Nanobody variants against a plant GST C-terminal domain-containing protein

Target, a GST C-terminal domain-containing protein from flowering plants (Mesangiospermae): MNCYSEDRGSKIFSSFIKFLKSKDPNDGSEQALVDELSSLDQHLKDNGPFINGEAISAADLSLAPKLFHLETCLSHFKGWNVPENLTHVHAYMKLLFEQESFKKTKAEKQYVIAGWEPKVNA

Starting nanobody: QWQLVESGGGLVQAGGSLRLSCTASGFNFRILFMGWYRQTAGNEREWVAFIGSNGKTFYADSVKGRFTISRDNAKNTVYLQMNSLKPEDTAVYYCATDDYDNGGEISWGQGTPVTVSS

Computed backbone of the complex, before any changes:
Amino acid sequence: MNCYSEDRGSKIFSSFIKFLKSKDPNDGSEQALVDELSSLDQHLKDNGPFINGEAISAADLSLAPKLFHLETCLSHFKGWNVPENLTHVHAYMKLLFEQESFKKTKAEKQYVIAGWEPKVNA
Amino acid sequence: QWQLVESGGGLVQAGGSLRLSCTASGFNFRILFMGWYRQTAGNEREWVAFIGSNGKTFYADSVKGRFTISRDNAKNTVYLQMNSLKPEDTAVYYCATDDYDNGGEISWGQGTPVTVSS
Repeated sequence: MNCYSEDRGSKIFSSFIKFLKSKDPNDGSEQALVDELSSLDQHLKDNGPFINGEAISAADLSLAPKLFHLETCLSHFKGWNVPENLTHVHAYMKLLFEQESFKKTKAEKQYVIAGWEPKVNA
Repeated sequence: QWQLVESGGGLVQAGGSLRLSCTASGFNFRILFMGWYRQTAGNEREWVAFIGSNGKTFYADSVKGRFTISRDNAKNTVYLQMNSLKPEDTAVYYCATDDYDNGGEISWGQGTPVTVSS
């Protein structure tokens, strides 16, 4: 198990969910997510382009679906996108999602949105 | 509420085949990314195979060409077809997914033991 990918992915995803469900703009949930993404950005700057260097690994496979859900759901439900200054995260997402294995589709995004909708409105 | 239940493990001779199943309940299965891992005594769990919600598959080098992961969204089930089994494939096999109800923590099944005899 790669400690960086498992722990970091879980923290990013838990922060994403808190922000996604947040109804109070002053509860700090957005900044908490930005802080976690900033940590990922620095890791990718120092060690990239993939989590463990030049080649895709199991760490990226664990992180990719979390970032896909995050990007899809926050755009749709919150009108929110990863801050532009996190350039390494943006490059990483582009790299992952341009790979044939992870290409996003309109249909797949629709399933993700439908799956999260009951949780967001609960 | 949601759970992962593995089945299909057992004792098999080298060169043989087994098919593992993992049924998920709870969160919407269609959007889940599913993986298979394995663990031998005294070692960390190692990744074996992964299948995305879009059906794309990925394999560890040690199993490429011998194992096939697949999913049936209507049955909320992921499968691992294991062919040409070797003694070194002996392990407890776990299915796993990100638990979106628990902050994206990995959720594991109970494990299903596979023993490959020479």

The site was largely helical. It combined nonpolar and aromatic target residues, including Phe13, Leu61, Pro65, Tyr111 and Trp116, with His69 and the charged Lys66, Glu100, Glu108 and Lys119. The starting nanobody met it with all three CDR loops and framework Trp47. Numbering is sequential along each chain and follows no antibody scheme.

All structures and binding changes here were computed predictions, not observations. Each mutant was made from and compared with the current lead, initially the starting nanobody.

1. The first mutant changed Phe58 to Val and Gly103 to Leu. In CDR2, Phe58 had rested against target Leu61, Ser101 and Phe102, while CDR3's Gly103 shared a backbone hydrogen bond with target Ser14. Were these mutations adopted, the prediction was that the target would be held more weakly. No reliable binding arrangement emerged, so neither mutation could be singled out.

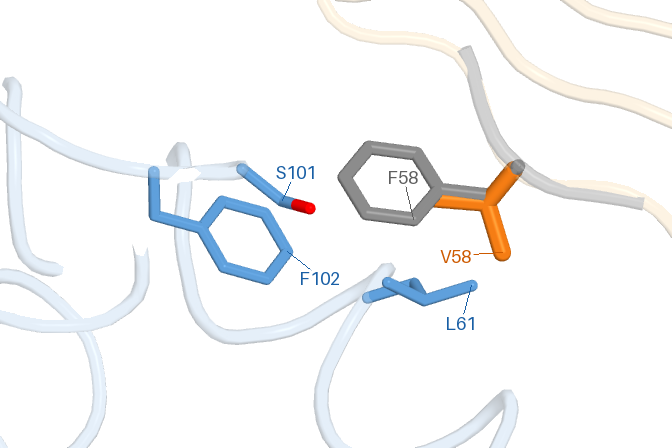
Phe58 to Val, overlaid on the lead's pose, with the old side chain gray, the new one orange, and target Leu61, Ser101 and Phe102 blue. The close-ups each come from a single predicted structure, whose polar contacts are dashed; some don't hold up in repeat predictions, and the text doesn't count them.

2. Lys56 to His and Phe58 to Gly both altered CDR2. Lys56 had formed a salt bridge with target Glu100, beside the patch Phe58 covered. Modelled with the target, this mutant was seemingly a weaker binder. Its placement was uncertain, but losing a charge and a ring may have left CDR2 little to hold with.

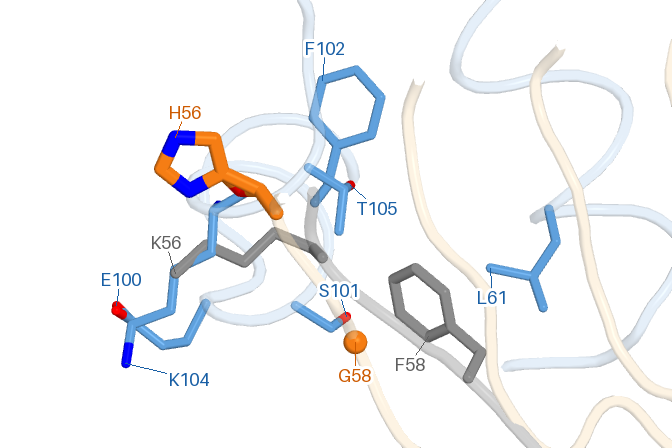
Lys56 to His and Phe58 to Gly, near target Leu61, Glu100 and Phe102.

3. In CDR1, Arg30 to Ser accompanied Phe33 to Ser. Arg30 had hydrogen-bonded to target Tyr111, and Phe33 had covered target Pro65. In our computational screen, the pair was predicted to weaken binding. The new contacts were unresolved, though two small serines plausibly left gaps that nothing else filled.

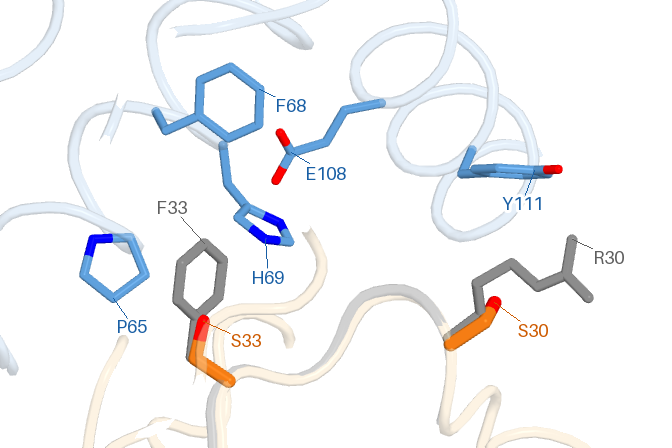
Arg30 to Ser and Phe33 to Ser, overlaid on the lead's pose near target Pro65 and Tyr111.

4. Phe33 to Gly removed the ring over target Pro65, and Gly103 to Leu added a side chain beside target Ser14. With both, the modelled complex seemed more loosely bound. Its geometry was unreliable, so a cavity at one position or crowding at the other remained conjecture.

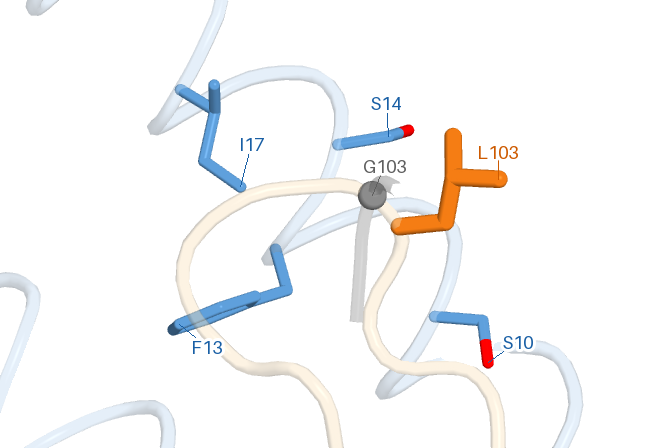
Gly103 to Leu, overlaid on the lead's pose near target Phe13, Ser14 and Ile17.

5. Arg30 to Ser and Lys56 to Leu replaced the partners of target Tyr111 and Glu100, respectively. When they were introduced, the predicted complex was weaker. The nanobody could not be placed with confidence. Removing two positive charges near target glutamates may have contributed.

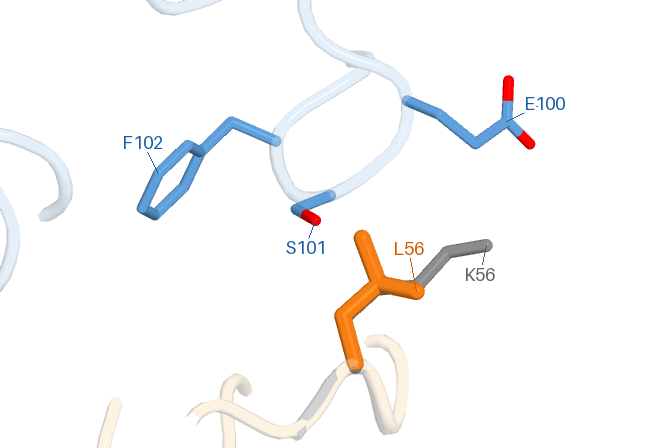
Lys56 to Leu, overlaid on the lead's pose near target Glu100, Ser101 and Phe102.

6. Asn28 to Thr changed a CDR1 residue that grazed target Gly115, and Gly103 to Tyr changed the backbone partner of target Ser14. Adopting them was expected to loosen the hold on the target. No dependable structure resulted, although CDR3 may have needed glycine's small size or flexibility.

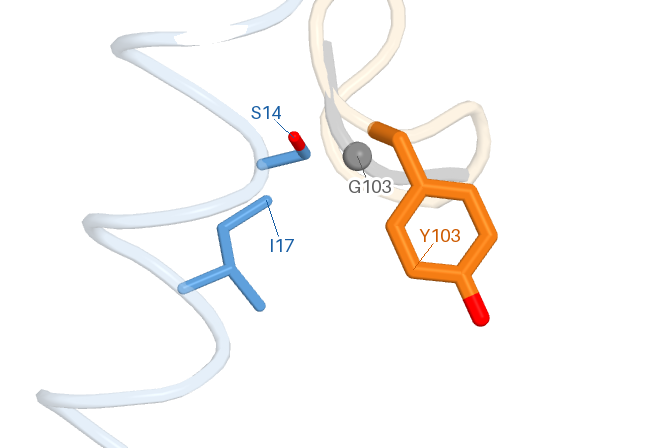
Gly103 to Tyr, beside target Ser14 and Ile17.

7. Lys56 to Phe and Phe58 to Val replaced the salt bridge to target Glu100 and the ring against target Leu61 and Phe102. In the modelled complex, this mutant appeared to bind more strongly, and it became the current lead. Phe56 took over the Phe102 contact while Val58 kept Leu61, suggesting that the patch suited nonpolar cover from either position. Elsewhere, Arg30 gained a salt bridge to target Glu108, and binder Phe27 left target Lys119.

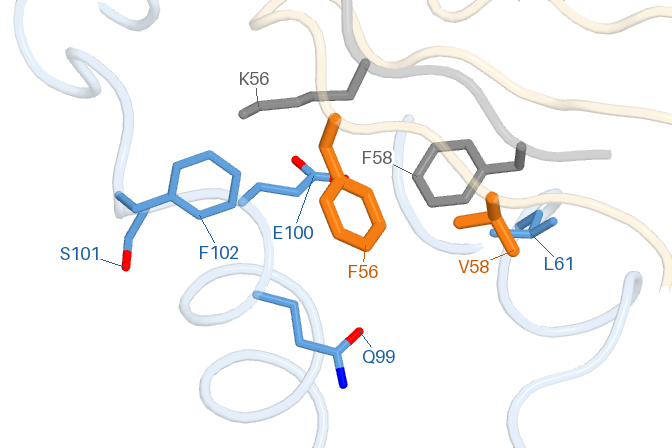
Lys56 to Phe and Phe58 to Val, near target Leu61, Glu100 and Phe102.

8. Ile31 to Thr was paired with Gly103 to Asp. CDR1's Ile31 had nestled among target His69, Tyr111 and Val112, its backbone hydrogen-bonded to His69, while Gly103 now only skimmed the target helix bearing Ser14. The screen predicted much weaker binding. No trustworthy pose emerged, but the smaller, polar threonine probably suited that largely nonpolar niche poorly.

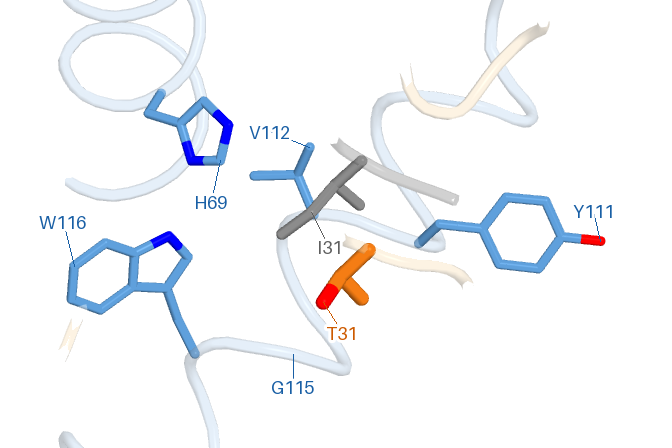
Ile31 to Thr, among target His69, Tyr111 and Val112.

9. Phe33 to Tyr added a hydroxyl to the ring on target Pro65, and Ile106 to Pro changed a CDR3 residue that brushed target Glu6. With these mutations, the computed complex seemed about as tightly bound, and the current lead stayed. Both contacts persisted, which probably explained the similarity.

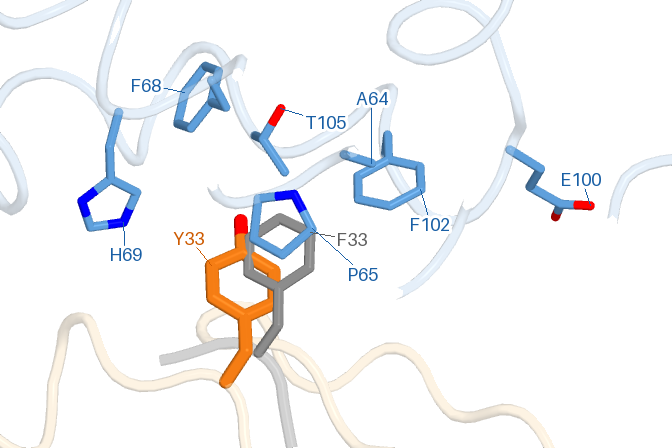
Phe33 to Tyr, near target Ala64, Pro65 and Phe68.

10. Phe33 to Trp and Tyr100 to Trp enlarged two rings. The first had met target Pro65; the second, in CDR3, lay against target Phe13, His69 and Trp116 and hydrogen-bonded to His69. When both were introduced, the predicted complex was far weaker. Its arrangement was uncertain, and either tryptophan may have been too bulky.

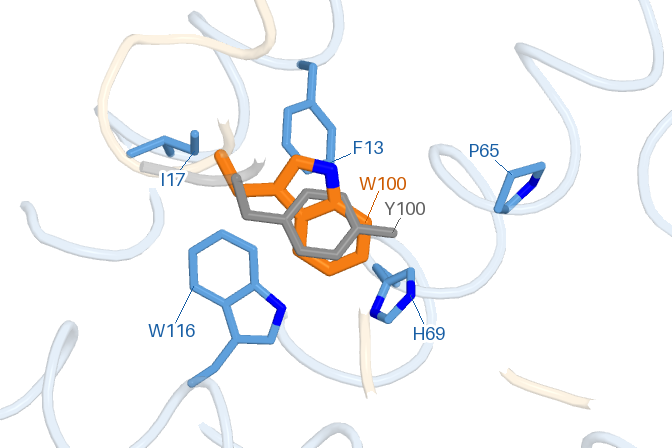
Tyr100 to Trp, among target Phe13, His69 and Trp116.

11. Phe56 to His altered the contact with target Phe102, and Asp101 to Glu lengthened CDR3's salt-bridge partner for target Lys119. Were both adopted, the target would be held far more weakly, according to the prediction. With no credible pose, contacts could not explain so large a drop.

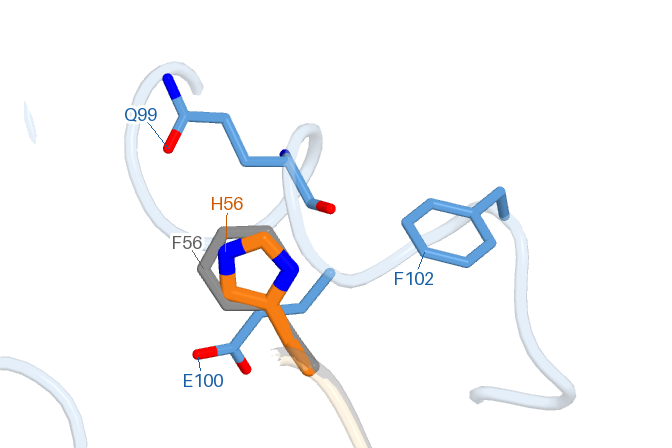
Phe56 to His, overlaid on the lead's pose near target Gln99, Glu100 and Phe102.

12. Phe33 to Ser shrank the residue on target Pro65, and Gly52 to Phe enlarged a CDR2 position with no consistent target contact. The modelled mutant was seemingly a stronger binder and became the current lead. Ser33 still met Pro65, while Phe52 reached target Leu61, Ala64 and Phe102, perhaps using room that the serine freed. Asp98 added close contact with target Lys66, whereas Phe56 left Phe102 and Tyr100 lost its hydrogen bond to target His69.

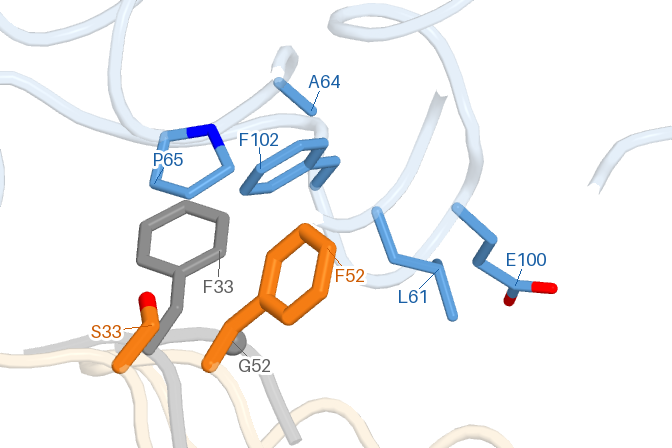
Phe33 to Ser and Gly52 to Phe, near target Leu61, Ala64, Pro65 and Phe102.

13. Ile31 to Leu reshaped the side chain against target His69, Tyr111 and Val112, and Phe52 to Leu removed the ring beside target Ala64. Our screen predicted a large loss of binding. The new contacts could not be assigned, but both positions stayed hydrophobic, suggesting that shape mattered at one or both.

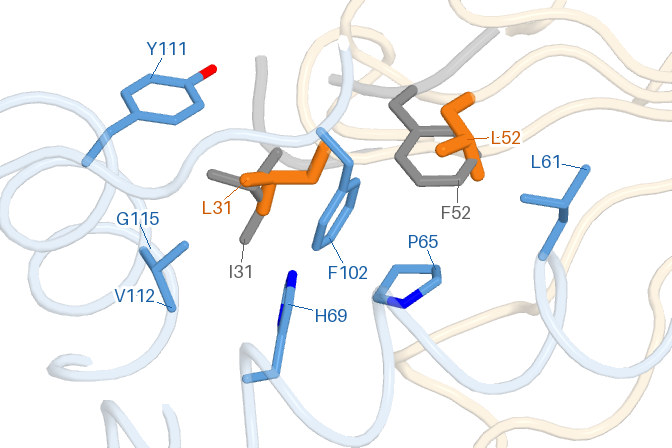
Ile31 to Leu and Phe52 to Leu, near target Leu61, His69 and Tyr111.

14. Asp98 to Ser removed CDR3's salt bridge to target Lys66, and Tyr100 to Phe trimmed the residue among target Phe13, His69 and Trp116. With this pair, the modelled complex seemed far more loosely bound, and its geometry was unsettled. The lost charge was the likelier cause, since Tyr100 no longer hydrogen-bonded to His69.

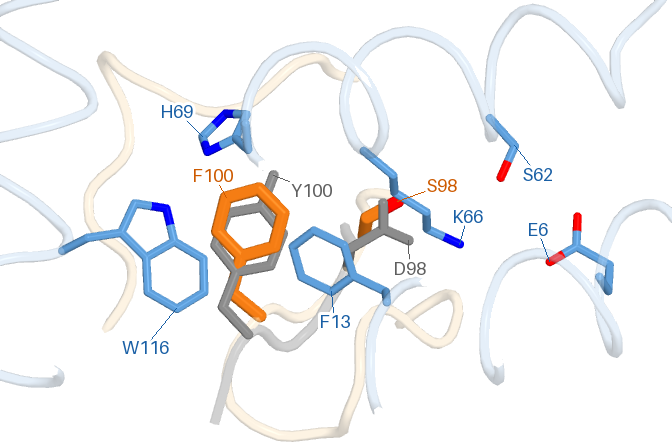
Asp98 to Ser and Tyr100 to Phe, near target Phe13, Lys66, His69 and Trp116.

15. Leu32 to Asn changed a CDR1 residue without lasting target contact, and Phe56 to Lys replaced a ring now resting on target Ser101. When they were introduced, the predicted complex was tighter, and this mutant became the current lead. Neither new residue steadily touched the target. Binder Val58 gained target Ile56, Phe52 lost target Phe102, and Asp98 kept only its salt bridge to target Lys66. These shifts did not clearly explain the gain.

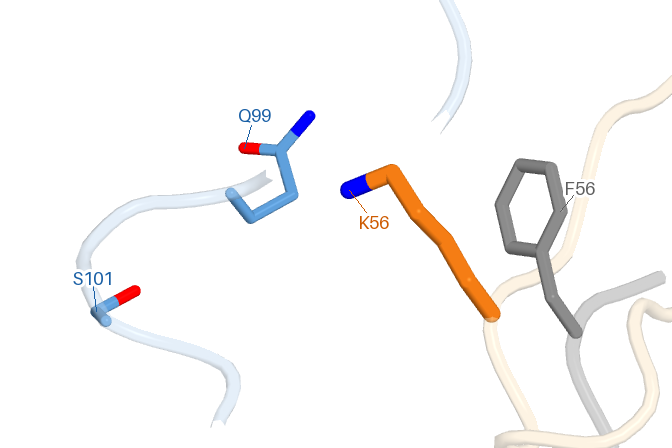
Phe56 to Lys, beside target Gln99 and Ser101.

16. Arg30 to Phe came with Val58 to Leu. Arg30 had paired with target Glu108 and leaned on Tyr111, while Val58 sat against target Ile56 and Leu61. Adopting both was expected to weaken the hold greatly. Phe30 kept Tyr111 but could not form the salt bridge, and Leu58 only grazed its target neighbours, so lost charge and poorer fit may both have counted.

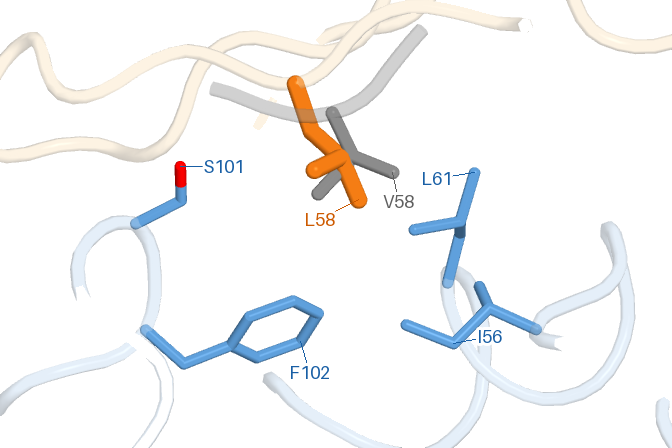
Val58 to Leu, near target Ile56, Leu61 and Ser101.

17. Lys56 to Arg and Ile106 to Phe changed two binder residues lacking persistent target contacts. Modelled in complex, the mutant seemed to bind about equally well and was not carried forward. Arg56 hydrogen-bonded to the backbone of target Leu95 and Leu96, Phe52 picked up target Leu61, and Phe106 stayed unengaged. The added bonds may merely have replaced bonds to water.

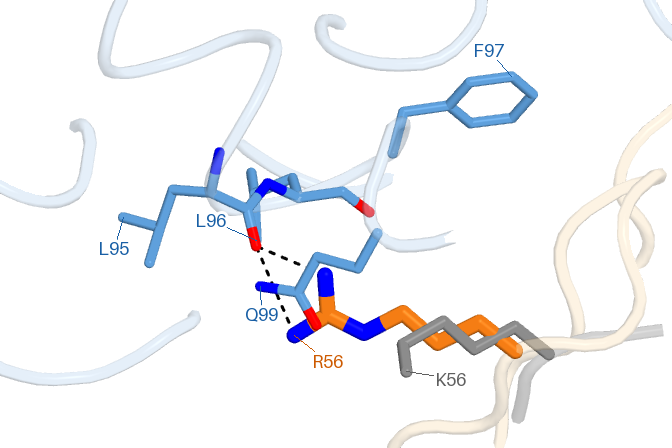
Lys56 to Arg, near target Leu95, Leu96 and Phe97.

The best design overall was mutant 15: QWQLVESGGGLVQAGGSLRLSCTASGFNFRINSMGWYRQTAGNEREWVAFIFSNGKTVYADSVKGRFTISRDNAKNTVYLQMNSLKPEDTAVYYCATDDYDNGGEISWGQGTPVTVSS

It differed from the start by Leu32 to Asn, Phe33 to Ser, Gly52 to Phe and Phe58 to Val. Its predicted binding was far better, with moderate confidence in the modelled interface.

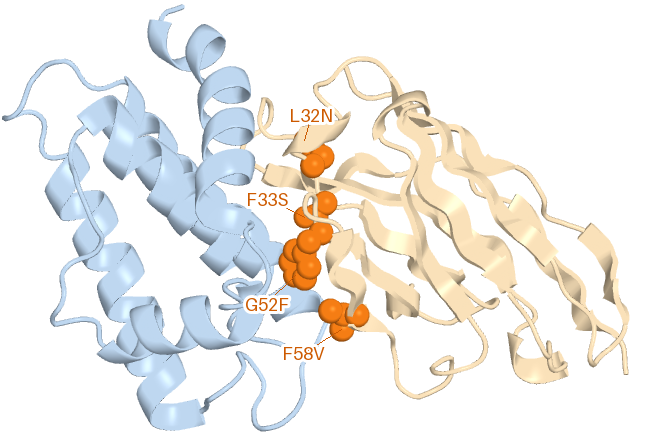
The final complex, with the target pale blue, the binder pale orange and side chains that differ from the start as orange spheres.

The predictions favored nonpolar cover for target Ile56, Leu61, Ala64 and Pro65, supplied by binder Trp47, Phe50, Phe52 and Val58, with a small Ser33 accompanying the ring at 52. They also favored a branched Ile31 against target His69, Tyr111 and Val112, and an aromatic Tyr100 against target Phe13, His69 and Trp116. Charges were matched around these contacts: binder Arg30, Asp98 and Asp101 paired with target Glu108, Lys66 and Lys119, respectively, and binder Ser53 also hydrogen-bonded to Glu108.

Binder position 106 tolerated variety, and position 56 accepted Lys, Arg or Phe. The predictions disfavored every mutant that replaced Arg30, Ile31, Phe52, Asp98, Tyr100, Asp101 or Gly103, even conservatively. Because mutations always came in pairs, each single-position preference remained an inference.